Designing a minibinder against an OmpR/PhoB-type domain

A tryptophan sits on a target loop at one edge of this binding site, beside a helix bearing several arginines. The target is an OmpR/PhoB-type domain-containing protein from an Erysipelotrichaceae bacterium, and the binder has 82 residues. All structures and binding changes here are computer predictions, not laboratory observations.

Target sequence: MNITLNHSSRTAETPQGTVHLTPREFEILDYLIDHSGSCVSPEELYQYIWQAVPFECRPVIAVHIRHIREKIEHDPSRPEFVKRRWGRGYQFVNA

Starting binder: NLSLEEKLRQIFDLALLIVEQEIADAPPPISEKGKKKIKRFIKFLLKVLFKEYGVPLNAESLKVISKMTNQLLDIVIKKKNQ

The two are predicted to dock like this:
Amino acid sequence: MNITLNHSSRTAETPQGTVHLTPREFEILDYLIDHSGSCVSPEELYQYIWQAVPFECRPVIAVHIRHIREKIEHDPSRPEFVKRRWGRGYQFVNA
Amino acid sequence: NLSLEEKLRQIFDLALLIVEQEIADAPPPISEKGKKKIKRFIKFLLKVLFKEYGVPLNAESLKVISKMTNQLLDIVIKKKNQ
Repeated sequence: MNITLNHSSRTAETPQGTVHLTPREFEILDYLIDHSGSCVSPEELYQYIWQAVPFECRPVIAVHIRHIREKIEHDPSRPEFVKRRWGRGYQFVNA
Repeated sequence: NLSLEEKLRQIFDLALLIVEQEIADAPPPISEKGKKKIKRFIKFLLKVLFKEYGVPLNAESLKVISKMTNQLLDIVIKKKNQ
């Protein structure tokens, strides 16, 4: 099972269907997928996407991750694709 | 169009979900240093959510954030340490 992104429409094809992502949601998910199998810190996500020095960025990233999970996960509270790795950040995993 | 009361309720519920997910893999019991880190995370998270919901960050809002922070911290620490 996997997630397929369409850059033209900013949509994700998921096991539950196709969903529209906001620009920030798409950029975060795209980055995580491009780095699948590796863990990405909130600071790295913020620096790459916002093009700015990360200051208190962890809650900002956490809010966006929650919104992504609401759109692509079967159960956003028990994610199968976008996982939290304690002390390290977030990781995209093919389910 | 949500009332302020409804916005604050939705913010509280969402913040609880996010904090629980943020600390899901943290091993219990949560240390005093861990509590301070979680408290700081909650405080800033509420500021982000107030902005997202269009609630201005003024002196009254910061007092509400302080109260909500303590309430959320108590809930998540008690749940985690059980």

Replacements are always in the binder. Each variant is made from, and compared with, the working design, meaning the best so far.

Variant 1. In the binder's second helix, Phe44 packs against target Glu56 and Pro59, and Glu52 hydrogen-bonds to target His67. How does F44Y + E52R affect the predicted favourability of binding? Result: It goes down. Tyr44 touches only Glu56, and Arg52 rests on Val63 without the histidine bond. Either lost contact could be responsible.

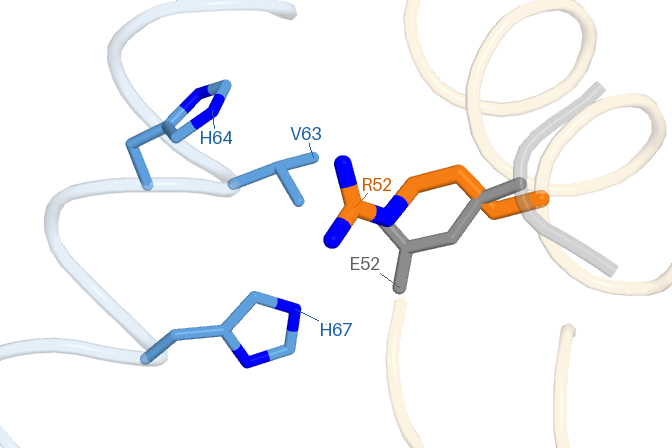
E52R near target Val63, His64 and His67, with the old side chain gray, the new one orange and target residues blue. The close-ups each come from a single predicted structure, whose polar contacts are dashed; the discussion ignores those that don't recur across predictions.

Variant 2. Glu22, in the first helix, forms a salt bridge with target Arg84 and a hydrogen bond with Tyr90; Ala26, in the following loop, touches target Trp86. Is E22W + A26W a predicted gain or loss? Result: Seemingly a large loss. The binder cannot be placed reliably. Tryptophan cannot reproduce the salt bridge, and the added bulk may crowd this edge.

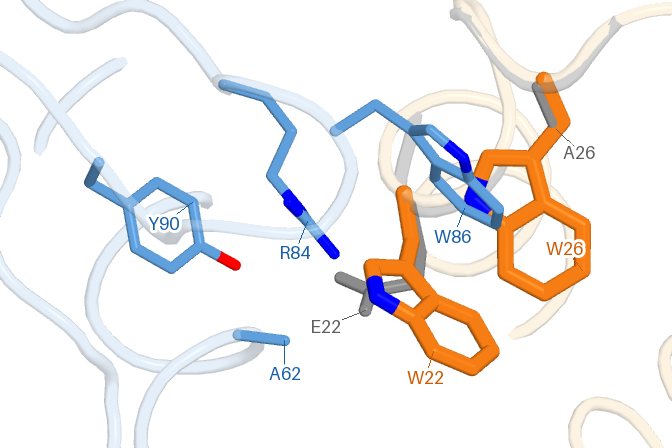
E22W + A26W, overlaid on the working design's pose, near target Arg84, Trp86 and Tyr90.

Variant 3. Leu14, in the first helix, grazes target Arg66, His67 and Glu70, while Phe44 lies against Glu56 and Pro59. Does L14V + F44W make the modelled association less stable? Result: Yes, much less. Val14 packs on Arg66 and Trp44 adds target Phe55 to its contacts, but binder Gln21 loses its hydrogen bond to Arg66. The extra packing may come at the expense of polar fit.

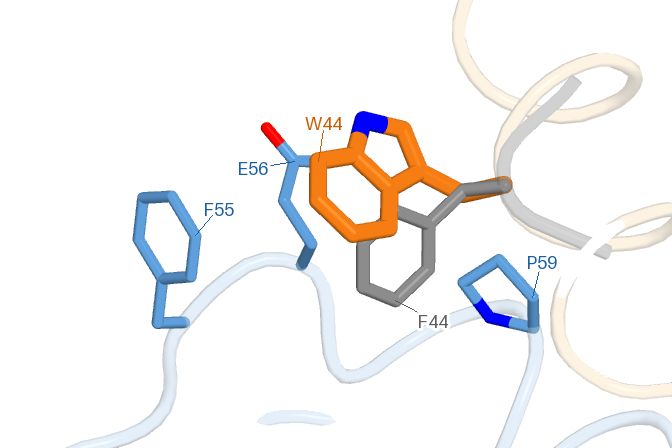
F44W beside target Phe55, Glu56 and Pro59.

Variant 4. Ile18, in the first helix, packs against target Val63 and Arg66, and loop residue Pro27 only brushes Trp86. Is I18E + P27I expected to bind better or worse than the working design? Result: Far worse. No dependable pose emerges. Burying a charge against valine is probably costly, though removing proline could also loosen the loop.

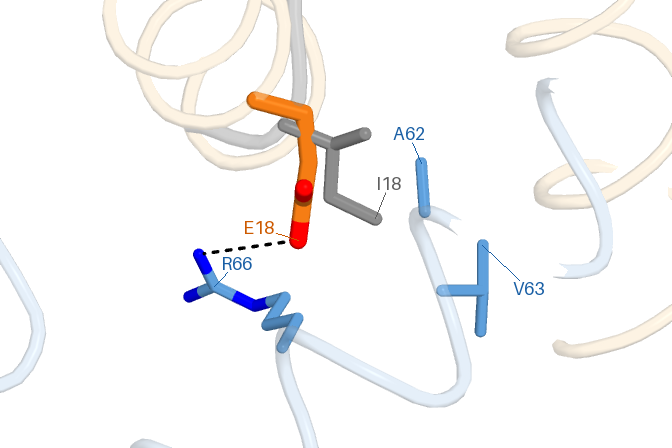
I18E beside target Ala62, Val63 and Arg66.

Variant 5. In the second helix, Arg40 forms a salt bridge with target Glu56, and Leu45 rests on Pro59. What does R40V + L45E do to the computed favourability of binding? Result: It falls sharply. The binder's placement becomes uncertain. Valine cannot pair with an acid, and glutamate seems ill suited to covering a nonpolar proline ring.

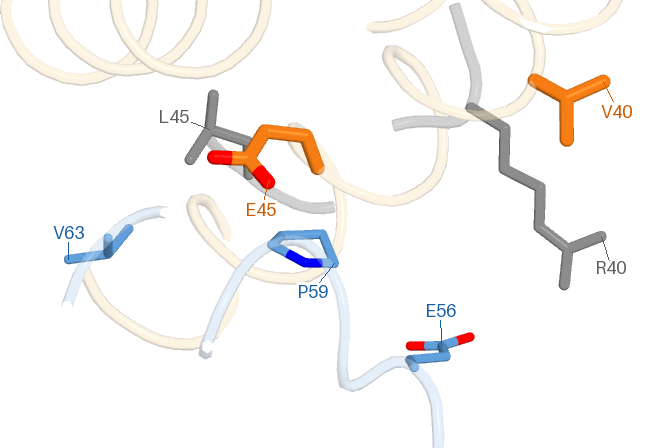
R40V + L45E near target Glu56, Pro59 and Val63.

Variant 6. Glu22 bonds to target Arg84 and Tyr90, and loop residue Asp25 lies against Trp86. Does the model count E22M + D25A as a gain or a loss? Result: Seemingly a heavy loss. There is no trustworthy pose to inspect. Both acids are gone, and methionine, though similar to glutamate in length, offers Arg84 no opposite charge.

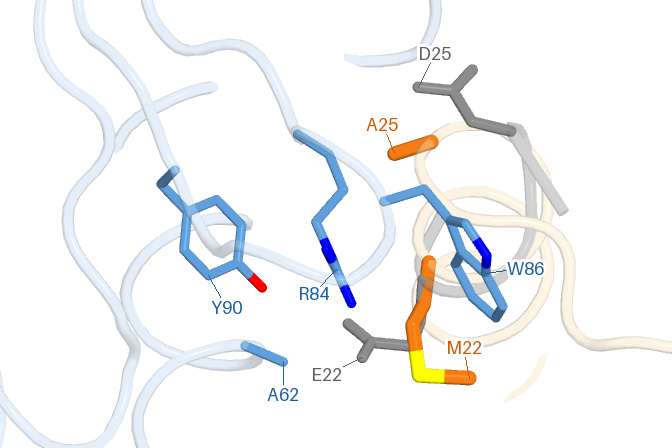
E22M + D25A, overlaid on the working design's pose, near target Arg84, Trp86 and Tyr90.

Variant 7. Gln21, in the first helix, hydrogen-bonds to target Arg66 and the Pro76 backbone; Leu49, in the second, packs on Val63. Is Q21E + L49W predicted to destabilise the complex? Result: Yes, greatly. Glu21 merely packs on Arg66, without a salt bridge. Trp49 still meets Val63, but the Phe44 contact with target Pro59 and the Glu52 bond to target His67 disappear. The large ring may displace the second helix.

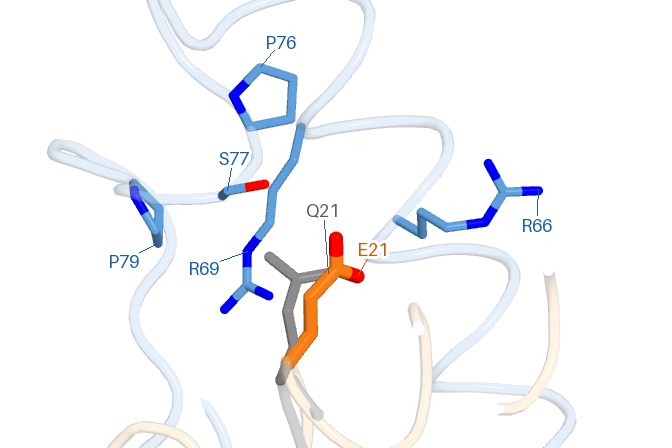
Q21E near target Arg66, Arg69 and Pro76.

Variant 8. Leu17, in the first helix, packs on target Arg66, and Arg40 pairs with target Glu56. Would L17K + R40H bind better or worse in the model? Result: Better, so it becomes the working design. His40 hydrogen-bonds to Glu56 and packs against it. Lys17 still lies on Arg66, now bringing like charges together. Trading a salt bridge for this arrangement does not obviously explain the gain.

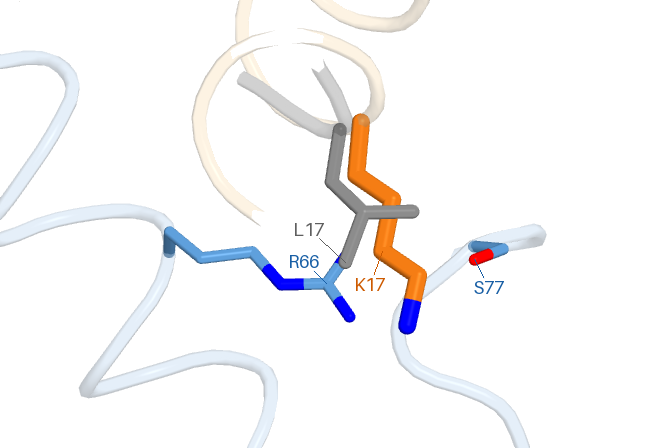
L17K beside target Arg66 and Ser77.

Variant 9. Lys17 now touches target Arg66, and His40 bonds to target Glu56. How does predicted binding respond to K17A + H40R? Result: It is essentially unaffected, and the working design stays. Arg40 restores the salt bridge and Ala17 hardly reaches Arg66. Binder Leu14 loses its packing on Arg66, and Gln21 its bond to target Pro76. Neither lysine nor histidine seems essential; the earlier gain may owe something to removing Leu17.

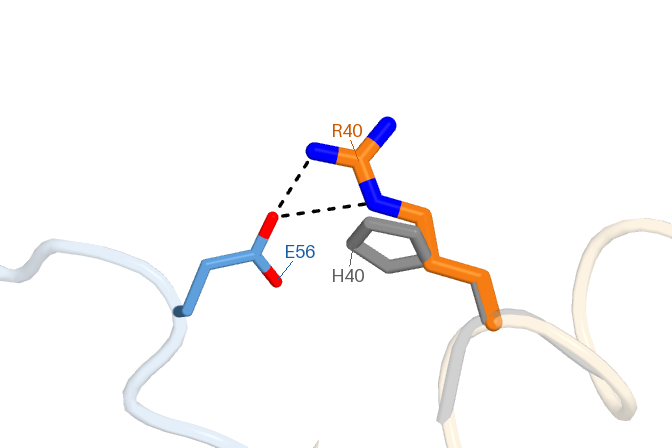
H40R beside target Glu56.

Variant 10. Leu14 packs on target Arg66, while Glu52 touches and hydrogen-bonds to target His67. Is L14Y + E52D a computed gain or loss? Result: Seemingly a loss. Tyr14 packs on Arg66, His67 and Glu70 and hydrogen-bonds to Glu70. However, Asp52 appears too short to reach His67, and binder Val48 and Leu49 leave target Val63. Those losses probably outweigh the additions.

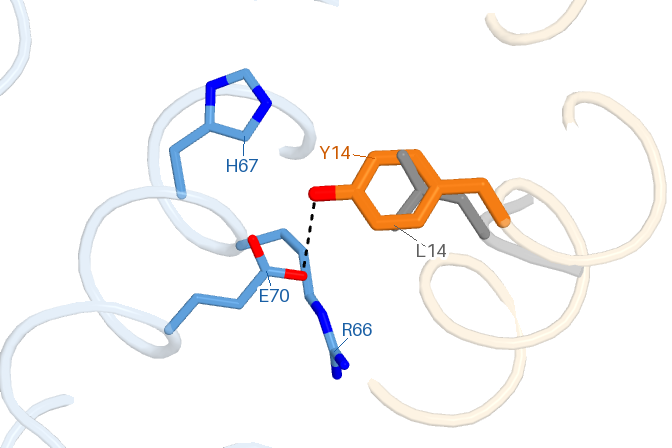
L14Y beside target Arg66, His67 and Glu70.

Variant 11. Phe41, in the second helix, covers target Arg58, Pro59 and Ala62, and Phe44 touches Glu56 and Pro59. Does F41V + F44H weaken the predicted association? Result: Yes, severely. The model finds no convincing arrangement. Removing both phenyl rings probably leaves the surface around Pro59 poorly covered.

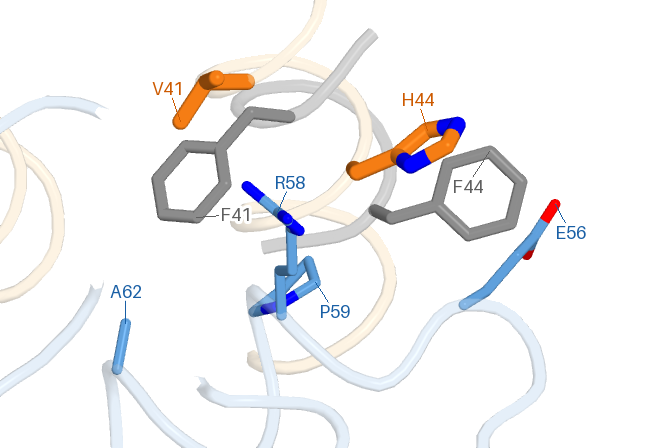
F41V + F44H near target Glu56, Arg58, Pro59 and Ala62.

Variant 12. Ala26 touches target Trp86, and Phe41 spans Arg58, Pro59 and Ala62. Should A26P + F41V bind better or worse, by prediction? Result: Much worse. Pro26 only skims Trp86, and Val41 scarcely reaches Pro59. Both variants containing Val41 fare badly, suggesting that this position needs a larger side chain, although neither tests it alone.

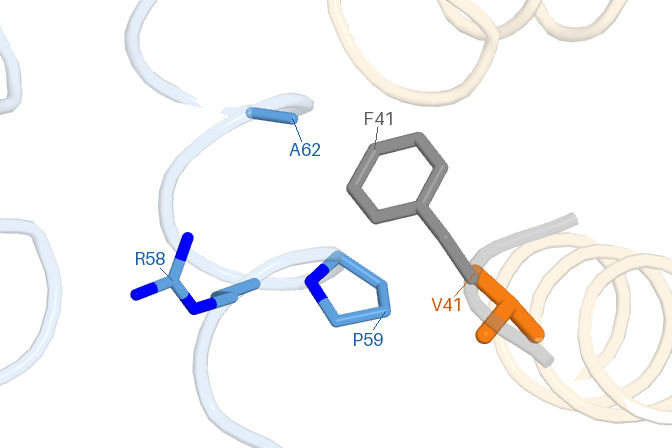
F41V beside target Arg58, Pro59 and Ala62.

Variant 13. Glu22 bonds to target Arg84 and Tyr90 and also packs on Ala62; its neighbour Ile23 touches Trp86. How does E22R + I23M change the modelled favourability of binding? Result: It drops steeply. The pose is unreliable, but Arg22 would presumably repel Arg84. All the replacements tried so far at position 22 remove its negative charge, a likely shared problem.

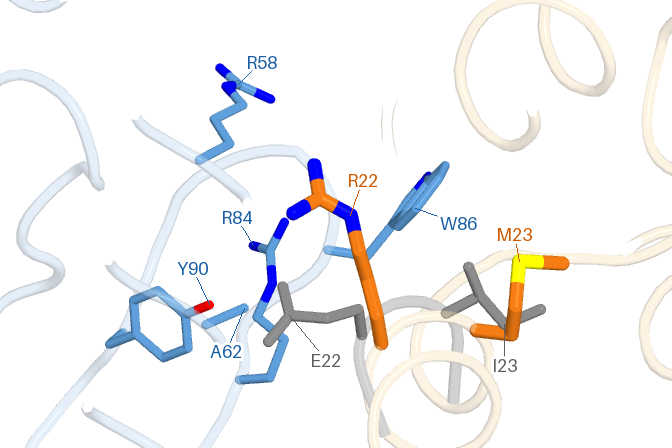
E22R + I23M, overlaid on the working design's pose, near target Ala62, Arg84, Trp86 and Tyr90.

Variant 14. Ala26 rests on target Trp86, and Glu52 bonds to target His67. Is A26Q + E52R an expected gain or loss? Result: Seemingly a large loss. Gln26 stays on Trp86, but Arg52 again leaves His67 for Val63. Binder Ile18 gains target Ala62, while Leu14, Glu22 and Val48 each lose packing. Every replacement at 52 gives up the histidine bond, which plausibly contributes.

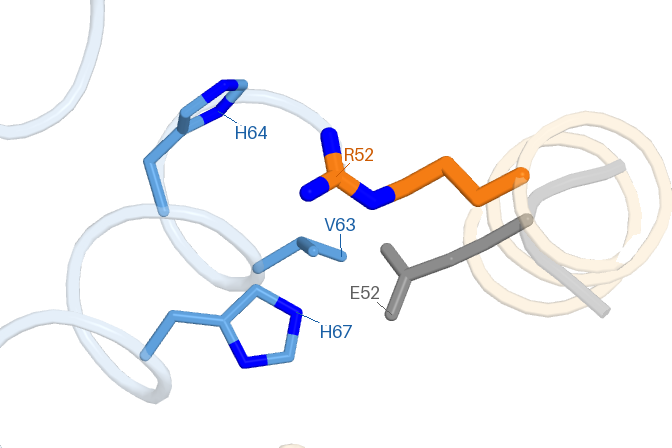
E52R near target Val63, His64 and His67.

Variant 15. Gln21 here hydrogen-bonds to target Arg69 and the Pro76 backbone, and Glu22 engages Ala62, Arg84 and Tyr90. Does Q21K + E22M make the computed complex less stable? Result: Yes, far less. The binder has no well-defined placement. Adding a positive charge and removing a negative one probably suits this arginine-rich surface poorly.

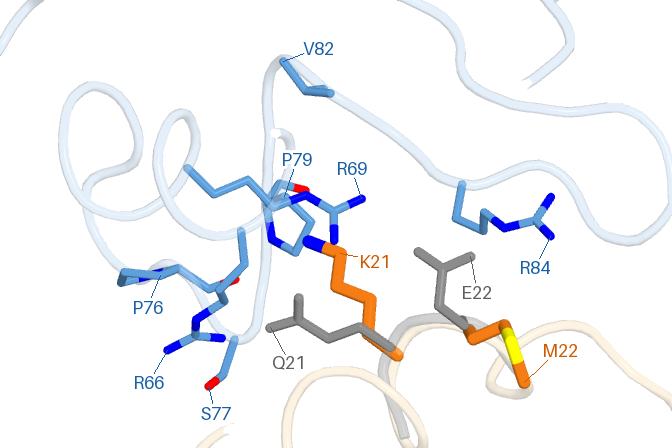
Q21K + E22M, overlaid on the working design's pose, near target Arg66, Arg69, Pro76 and Arg84.

Variant 16. Lys37, in the second helix, has no consistent target contact, while Phe44 packs on target Glu56 and Pro59. Is K37E + F44E predicted to bind better or worse? Result: Better, and both replacements are carried forward. Glu37 still makes no lasting contact, and Glu44 touches Pro59 while sitting near the like-charged Glu56. These contacts do not explain the gain, though a more negative binder may complement the site's arginines at longer range.

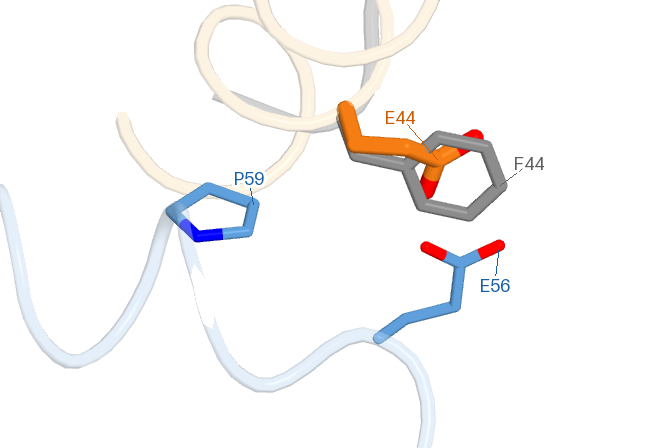
F44E beside target Glu56 and Pro59.

Variant 17. Gln21 now hydrogen-bonds to target Arg66, Arg69 and the Pro76 backbone; Gly34, in the second helix, makes no regular target contact. How does Q21D + G34N affect the predicted favourability of binding? Result: It goes up, and this becomes the working design. Asp21 forms salt bridges with Arg66 and Arg69, Asn34 packs on Trp86, and binder Asp25 bonds to the Trp86 backbone. Ile18 gains Ala62, while Leu14, Glu22 and Glu44 lose some packing. The new polar contacts likely help, but the two replacements cannot be credited separately.

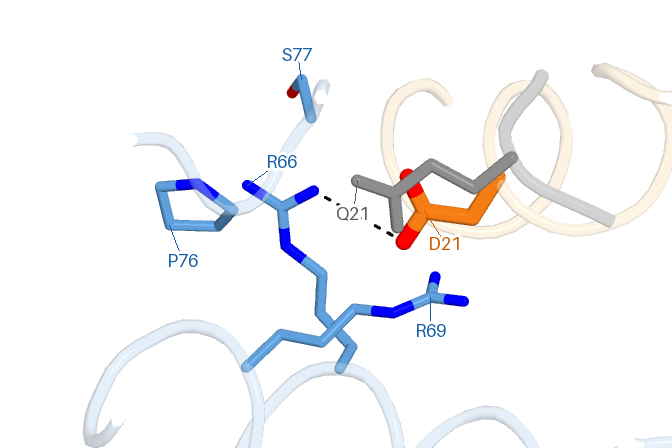
Q21D near target Arg66, Arg69, Pro76 and Ser77.

The best design overall is variant 17, carrying L17K + Q21D + G34N + K37E + R40H + F44E. It is predicted to bind far better than the starting binder, with a confidently modelled interface.

Final binder: NLSLEEKLRQIFDLALKIVEDEIADAPPPISEKNKKEIKHFIKELLKVLFKEYGVPLNAESLKVISKMTNQLLDIVIKKKNQ

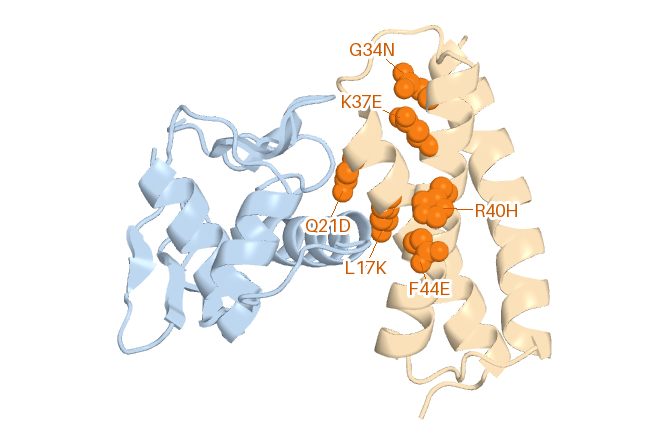
The final complex, with the target pale blue, the binder pale orange and side chains that differ from the start as orange spheres.

What does this target want? Because replacements came in pairs, individual preferences are inferred. The predictions favour acids facing the target's arginines: binder Asp21 at Arg66 and Arg69, and Glu22 at Arg84 and Tyr90. Glutamate at 21 fares badly alongside Trp49, so charge alone may not suffice. They also favour a nonpolar centre, with binder Ile18, Phe41, Leu45 and Leu49 covering target Pro59, Ala62 and Val63.

At the edges, the predictions favour binder Glu52 reaching target His67, histidine or arginine at 40 facing Glu56, and compact Asp25, Ala26 and Asn34 around Trp86. Position 17 accepts lysine or alanine, and position 44 need not be aromatic. They disfavour positive charge at 21, 22 or 52, losing the acid at 22, acids at 18 or 45, shrinking Phe41, and adding tryptophan bulk at the positions tried.